Student: The target is a PepSY domain-containing protein from Endozoicomonas, possibly just one domain of it: MMESKTFFFLVAMFMAFCTSSFAKPPVPVAKPLSHIIKMLEGQGYRPIVDVSMNDGLWVVEAYKGSEKRALKVNPDSGEVVSDRPDD

The starting nanobody, numbered sequentially rather than by an antibody scheme, is: DVQLVESGGGLVQPGGSLRLSCAASGDIFSILLMGWYRQAPGKQRELVATIYSDGDTYYADSVKGRFTISRDNAKNTVYLQMNSLRPEDTAVYYCNALLQRGRGYTEKYWGQGTLVTVSS

Backbone model:
Amino acid sequence: MMESKTFFFLVAMFMAFCTSSFAKPPVPVAKPLSHIIKMLEGQGYRPIVDVSMNDGLWVVEAYKGSEKRALKVNPDSGEVVSDRPDD
Amino acid sequence: DVQLVESGGGLVQPGGSLRLSCAASGDIFSILLMGWYRQAPGKQRELVATIYSDGDTYYADSVKGRFTISRDNAKNTVYLQMNSLRPEDTAVYYCNALLQRGRGYTEKYWGQGTLVTVSS
């Protein structure tokens, strides 16, 4: 029956999806801070001056052009979640 | 604990050269970047040059083409080669290091500074 092979693949995909959906996915490994620094440089935040942690976010002092910026960055994704002038 | 010790400052004539050293010692694993800053009398401390753990470098516009930052990993030492020195380069030069100690944990260290005087 042609459908048996297709049914088996669908069941295997469903079991894989159910296994992935049913079991919590592995917690994403946080990106190494060195990788986050390179991601920020690629967005024009160069150079990086300081990095610290506050409330679960990287707080980054960096320049963008001639302006000093204070960033908050998601440590898991590297997403810049805020960007303000750094006095 | 980490210690940064700068050396190599001194008096030099305009157009001259100096090489600064910053020797890092102590618990120096996971250095993310090191840099040189300078502070002239009556001025704010300003960034001069940075070297990242991957070897990438940055220079302030005022020193590009004249200053070179480099690193000797075997000696845990960062250098600032300063060429074509000008009187406006006169300052106390500070070494700085940023280290990662854990997933959400960094430490920042400063040296005590080394004086560079550029004067005829």

Where does it sit?

Tutor: It covers a target helix bearing Leu33, Ile37, Lys38 and Glu41, strand residues Asp50, Val51 and Trp58, and loop residues Ala30, Arg46, Pro47, Ile48 and Asp76. All structures and binding outcomes here are predictions from modeled interfaces, not measurements. Mutated residues are always the binder's and their partners the target's. Each candidate builds on the baseline, the best design so far.

Student: What about p.Asp54Gln + p.Asp56Lys + p.Thr106Leu? Both CDR2 aspartates form salt bridges with Lys38, though Asp56 also lies near Glu41. Thr106 in CDR3 hydrogen-bonds to Val51's backbone and rests against Val51 and Trp58.

Tutor: This candidate ranks worse, and the model cannot place it reliably. Removing Lys38's acidic partners or the threonine hydroxyl could each be responsible.

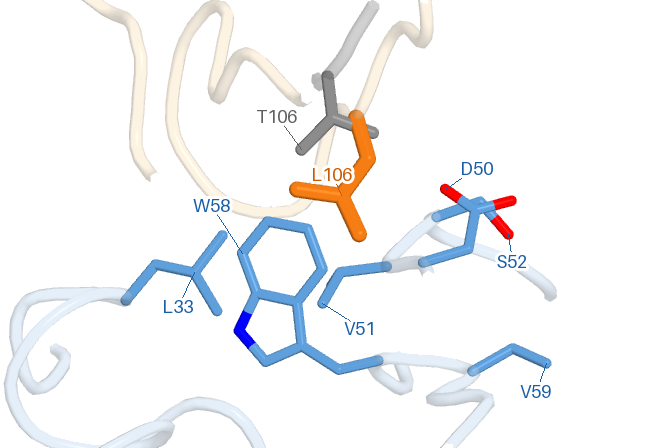
p.Thr106Leu is overlaid on the earlier pose near target Val51 and Trp58, with the old side chain gray, the new one orange and target residues blue. Here and below, any dashes link polar atoms that lie close in one sampled model; the discussion ignores those that don't recur across predictions.

Student: And p.Tyr58Trp + p.Leu98Phe? Tyr58 in CDR2 lies against Arg46 and Pro47, and Leu98 in CDR3 against Asp50 and Val51.

Tutor: The calculation disfavors it and yields no dependable pose. Either larger ring might crowd the interface, but the pair cannot tell us which.

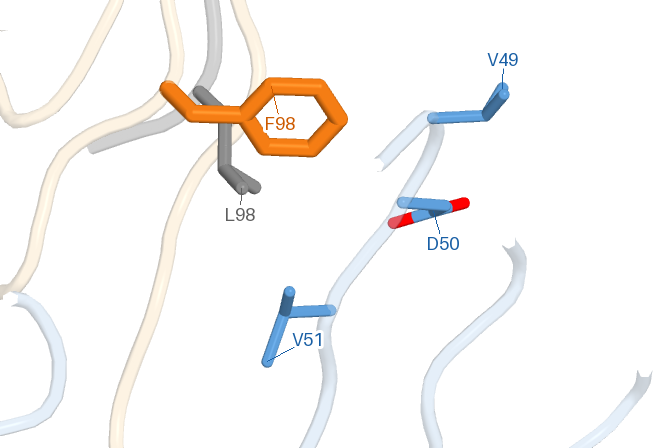
p.Leu98Phe is shown with target Val49, Asp50 and Val51.

Student: Suppose those positions change differently, in p.Tyr58Leu + p.Leu98Pro + p.Lys108Phe? Lys108 in CDR3 forms a salt bridge with Asp50.

Tutor: It is less likely to bind, by the model, and its placement is uncertain. Phenylalanine cannot pair with a carboxylate and proline constrains the backbone, so there are several suspects.

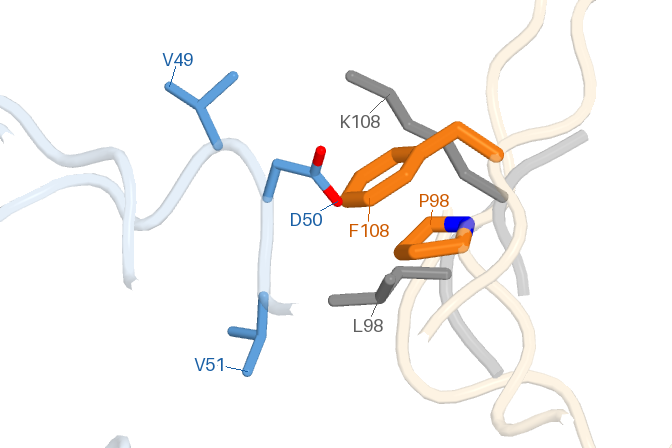
p.Lys108Phe + p.Leu98Pro is overlaid on the earlier pose beside target Val49, Asp50 and Val51.

Student: What does p.Gln100Phe do? That CDR3 glutamine touches the target's Leu33.

Tutor: It is predicted to diminish binding, with no trustworthy pose. A hydrophobic neighbor evidently doesn't guarantee room for a rigid ring.

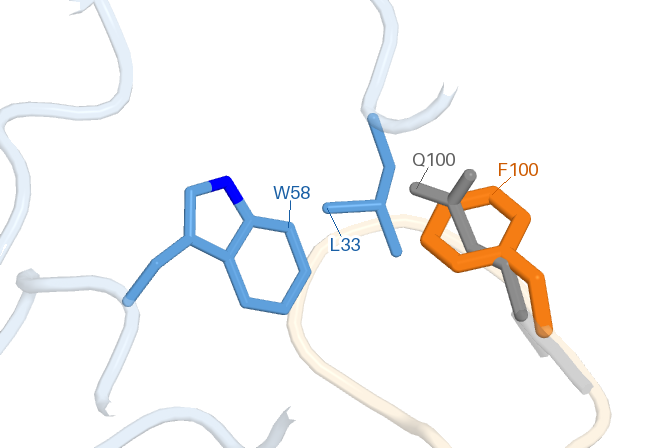
p.Gln100Phe is shown with target Leu33 and Trp58.

Student: How about p.Leu32Arg + p.Asp54Ser + p.Thr106Val? Leu32 in CDR1 nestles against target Leu33 and Ile37, while Asp54 pairs with Lys38 and Thr106 bonds to Val51.

Tutor: We expect a weaker binder, again without a settled pose. Charge beside a hydrophobic patch is a plausible cost, as are the missing carboxylate and hydroxyl. The starting design remains the baseline.

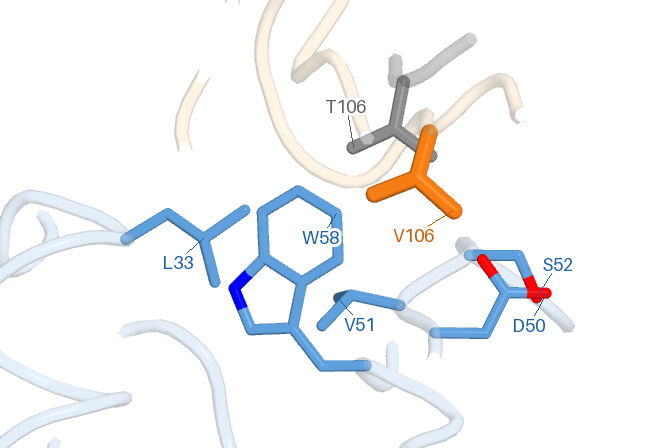
p.Thr106Val is overlaid on the earlier pose near target Val51, Ser52 and Trp58.

Student: Next is p.Ile31Val + p.Arg103Leu. Ile31 in CDR1 has no persistent contact, while Arg103 in CDR3 touches Ala30 and forms a salt bridge with Asp76.

Tutor: It ranks better and becomes the baseline. Neither new residue holds a steady contact, so the contacts don't explain the gain. That salt bridge, at least, appears dispensable.

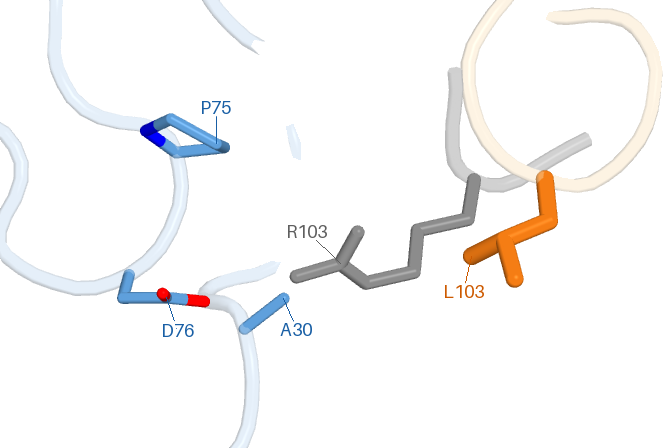
p.Arg103Leu is shown with target Ala30, Pro75 and Asp76.

Student: And p.Tyr58Trp alone? In this baseline the tyrosine rests only on Pro47.

Tutor: The calculation favors it, so it carries forward. The tryptophan covers both Arg46 and Pro47, probably because its broad ring suits their flat surfaces. That casts suspicion on Phe98 in the earlier pair, although the background differs.

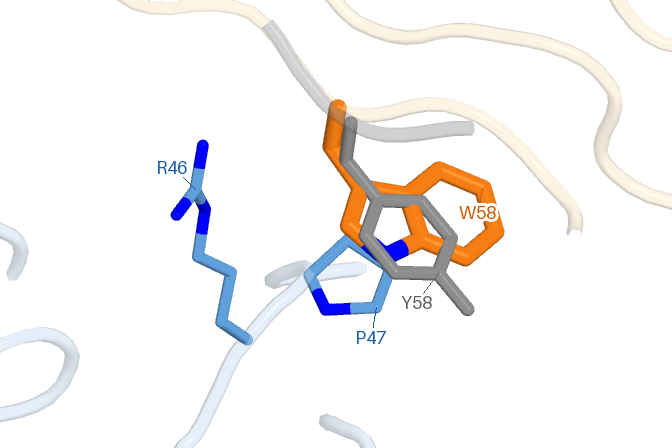
p.Tyr58Trp is shown with target Arg46 and Pro47.

Student: What about p.Leu33Phe + p.Leu99Ile + p.Gly104Tyr? The binder's Leu33 in CDR1 touches Ile48. In CDR3, Leu99 has no steady partner and Gly104 only grazes Met53 and target Trp58.

Tutor: This one is far more likely to bind, by the model, and all three mutations join the baseline. Phe33 reaches Ile37, Ile48 and Val49, while Tyr104 settles against Ala30, Met53, Trp58 and Pro75. Ile99 makes no lasting contact. Binder Leu103 now meets Ala30, and Leu98 lets go of Asp50. Burying more hydrophobic surface probably helps, but this candidate cannot divide the credit.

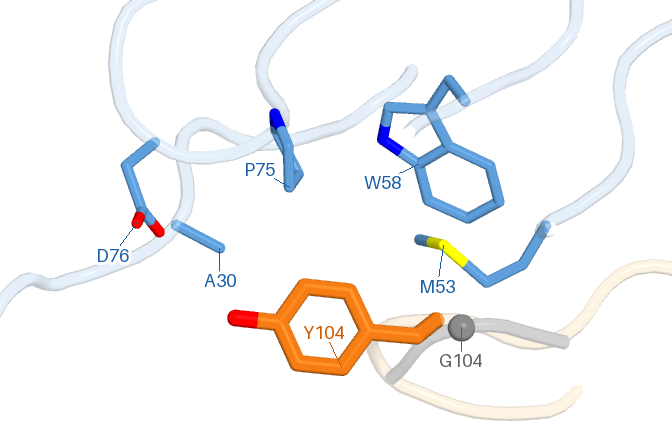
p.Gly104Tyr is shown with target Ala30, Met53, Trp58 and Pro75.

Student: What of p.Phe29Ser + p.Gly102Ser, in CDR1 and CDR3? Neither old residue consistently touches the target.

Tutor: It ranks about the same, so the baseline stays. Neither serine finds a partner, and binder Tyr52 loses its packing on Ile48 without evident cost.

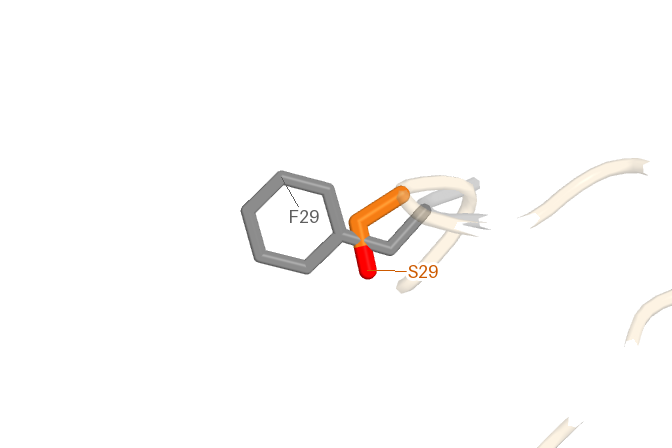
p.Phe29Ser is shown with no target residue close enough to draw.

Student: And p.Phe29Ser by itself, removing just that unengaged ring?

Tutor: Predicted binding is essentially unchanged, and the mutation is not kept. Serine also stays clear of the target, which likely explains the indifference.

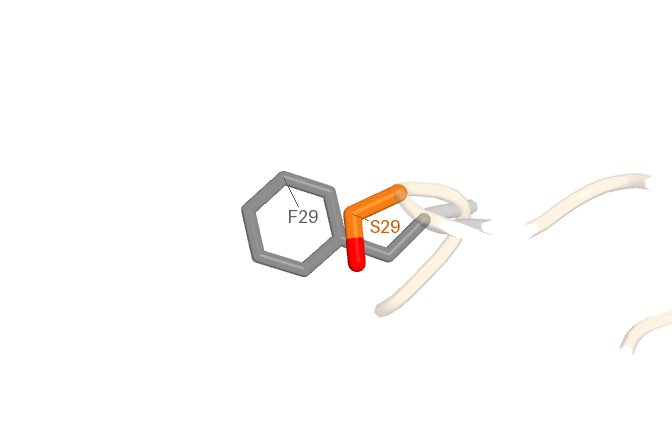
p.Phe29Ser appears alone, with no target residue near enough to include.

Student: Then p.Leu32Trp + p.Asp54Ile + p.Tyr105Ser? Leu32 now contacts target Leu33, Ser34 and Ile37, Asp54 pairs with Lys38, and Tyr105 in CDR3 brushes target Trp58.

Tutor: It is expected to be a much weaker binder. Trp32 misses Ile37, Ile54 hardly reaches Lys38, and Ser105 still only skims Trp58. Binder Phe33 loses Ile37, Tyr52 its packing on Ile48, and Asp56 its bridge to Lys38. The fit along the helix seems disturbed.

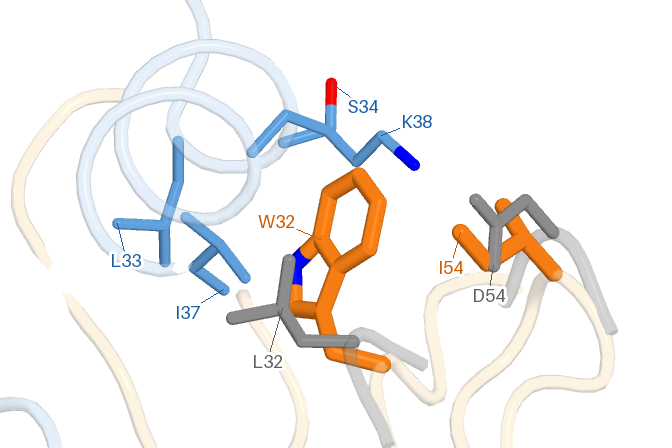
p.Leu32Trp + p.Asp54Ile is shown with target Leu33, Ser34, Ile37 and Lys38.

Student: How does p.Leu32Ala + p.Asp54Leu + p.Thr106His fare? The first two have those same helix contacts, and Thr106 bonds to Val51's backbone and touches target Trp58.

Tutor: It ranks far worse. Ala32 retains only target Leu33, and Leu54 touches Ser34 and Lys38 without pairing charges. His106 keeps the threonine's contacts and adds Ser52. Binder Leu47 gains Val49 and Gln100 bonds to target Leu33's backbone, but Phe33 loses Ile48 and Val49, and Tyr52 its hydrogen bond to Glu41. The new contacts apparently cannot offset those losses.

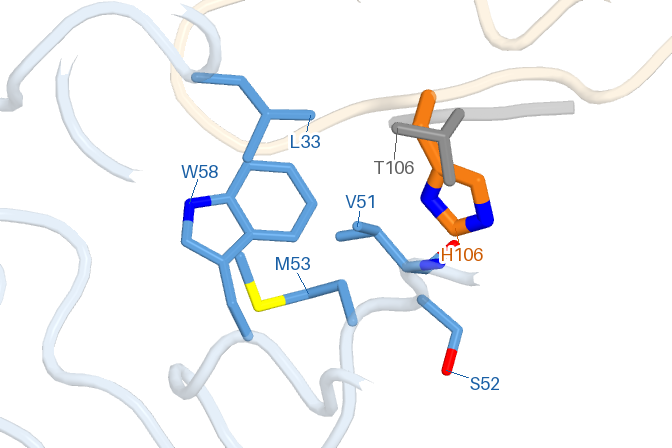
p.Thr106His is shown with target Val51, Ser52 and Trp58.

Student: And p.Leu32Tyr + p.Tyr52Lys + p.Leu98Asn? Leu32 sits on the helix and Leu98 on Val51. Tyr52 in CDR2 packs against Ile37, Glu41 and Ile48, hydrogen-bonding to Glu41 and Ile48's backbone.

Tutor: The calculation strongly disfavors it. Lys52 makes a salt bridge with Glu41 but gives up both isoleucines. Tyr32 loses Ser34, Asn98 merely grazes Val49 and Asp50, and binder Asp56 parts from Lys38. A charge pair may poorly replace a ring that both packs and hydrogen-bonds, though the other mutations could share the blame.

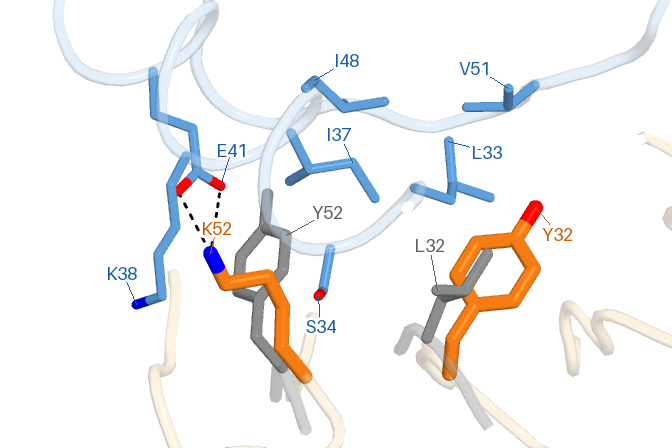
p.Tyr52Lys + p.Leu32Tyr is shown with target Leu33, Ile37, Glu41 and Ile48.

Student: What about p.Ser53Gly + p.Glu107Gln, in CDR2 and CDR3? Neither position has a regular partner.

Tutor: The model sees little difference, and the baseline stands. The replacements also make no steady contact, so presumably little changes at the interface.

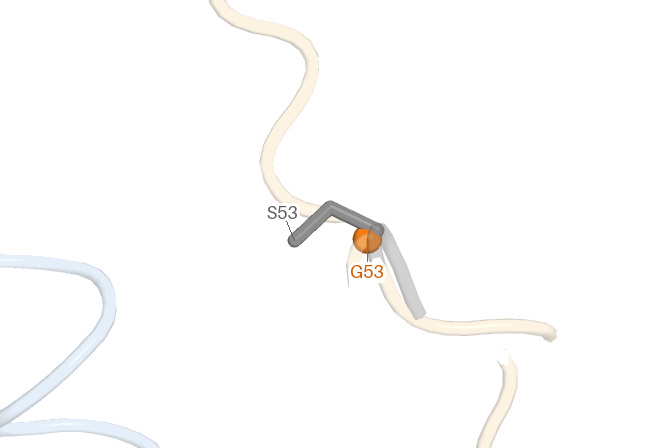
p.Ser53Gly is shown with no target residue within drawing range.

Student: Consider p.Asp56Glu + p.Trp58Val + p.Tyr104Ile. Asp56 now bridges Lys38 and Arg46 near Glu41, binder Trp58 covers Arg46 and Pro47, and Tyr104 contacts Ala30, Met53, Pro75 and target Trp58.

Tutor: Together they are predicted to diminish binding sharply. Glu56 loses both bridges yet stays near the like-charged Glu41. Val58 keeps its partners, but Ile104 holds only Met53. Binder Phe33, Tyr52 and Leu103 also lose packing on Ile37, Ile48 and Ala30, respectively. Reach and shape probably matter even when charge or hydrophobicity is preserved.

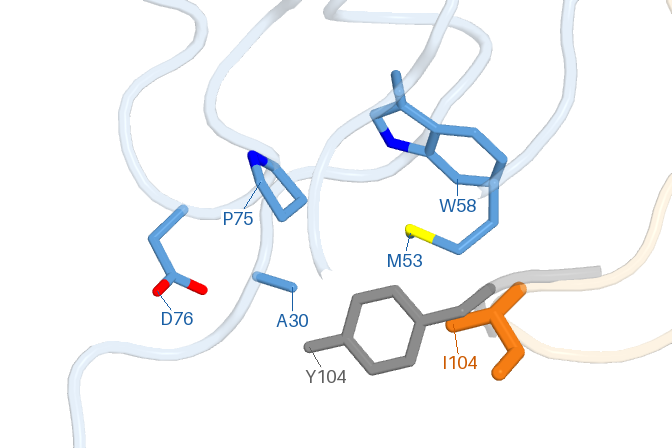
p.Tyr104Ile is shown with target Ala30, Met53, Trp58 and Pro75.

Student: What if p.Phe33Leu restores the original residue? The phenylalanine touches Ile37, Ile48 and Val49.

Tutor: It ranks about level, so Phe33 stays. Leucine keeps only Ile48, while binder Leu98 regains Asp50. This suggests the earlier large gain owes more to Tyr104, though it is never separated from Ile99.

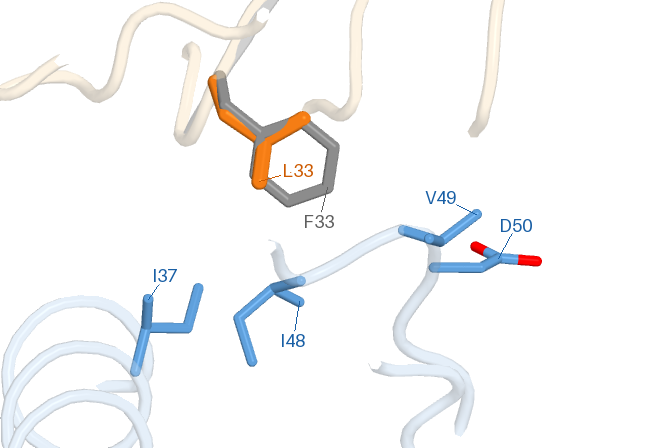
p.Phe33Leu is shown with target Ile37, Ile48 and Val49.

Student: And p.Leu32Phe, where leucine meets target Leu33, Ser34 and Ile37?

Tutor: It is far less likely to bind, by the model. The ring keeps the same partners, but neighboring binder Phe33 loses Ile37. That alone hardly explains it, since p.Phe33Leu loses the same contact harmlessly. Leucine's shape may simply fit best, as every candidate replacing it ranks worse.

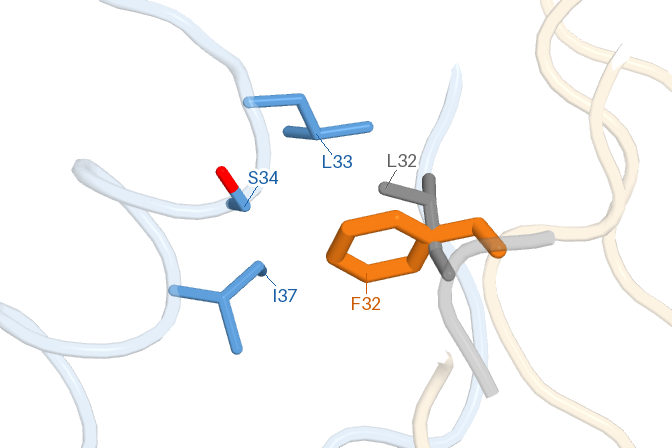
p.Leu32Phe is shown with target Leu33, Ser34 and Ile37.

Student: Which design is best overall?

Tutor: The one carrying p.Ile31Val + p.Leu33Phe + p.Tyr58Trp + p.Leu99Ile + p.Arg103Leu + p.Gly104Tyr. It ranks far better than the start, with a confidently predicted interface: DVQLVESGGGLVQPGGSLRLSCAASGDIFSVLFMGWYRQAPGKQRELVATIYSDGDTWYADSVKGRFTISRDNAKNTVYLQMNSLRPEDTAVYYCNALIQRGLYYTEKYWGQGTLVTVSS

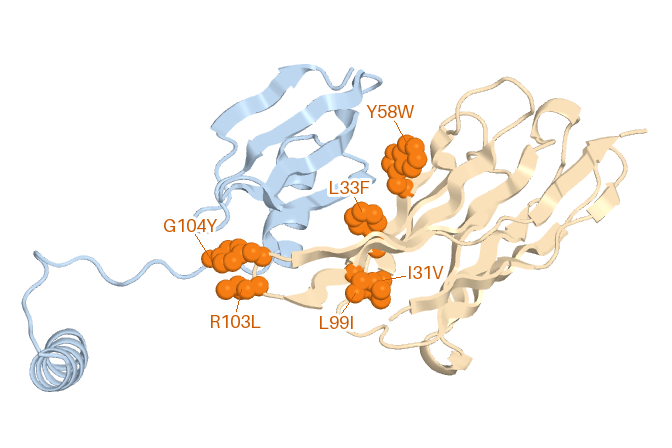
The whole final complex shows the target in pale blue, the binder in pale orange and side chains that differ from the start as orange spheres.

Student: So what does this target want from a binder?

Tutor: The predictions favor broad aromatics in two places: tryptophan at binder position 58 over target Arg46 and Pro47, and probably tyrosine at 104 among target Ala30, Met53, Trp58 and Pro75. Against the helix they favor leucine at 32, while 33 accepts leucine or phenylalanine.

On evidence from combined mutations only, they favor keeping binder Tyr52 against target Ile37, Glu41 and Ile48, and aspartates at 54 and 56 facing Lys38. The same goes for binder Leu98, Thr106 and Lys108 along the target's Val49 to Val51 strand. Binder positions 29, 53, 102 and 107 tolerate the changes tried, and 103 needs no positive charge.

The predictions argue against phenylalanine at 32 or 100, stripping the acidic partners from target Lys38, and trading a well-seated ring for a smaller hydrophobe at 58 or 104.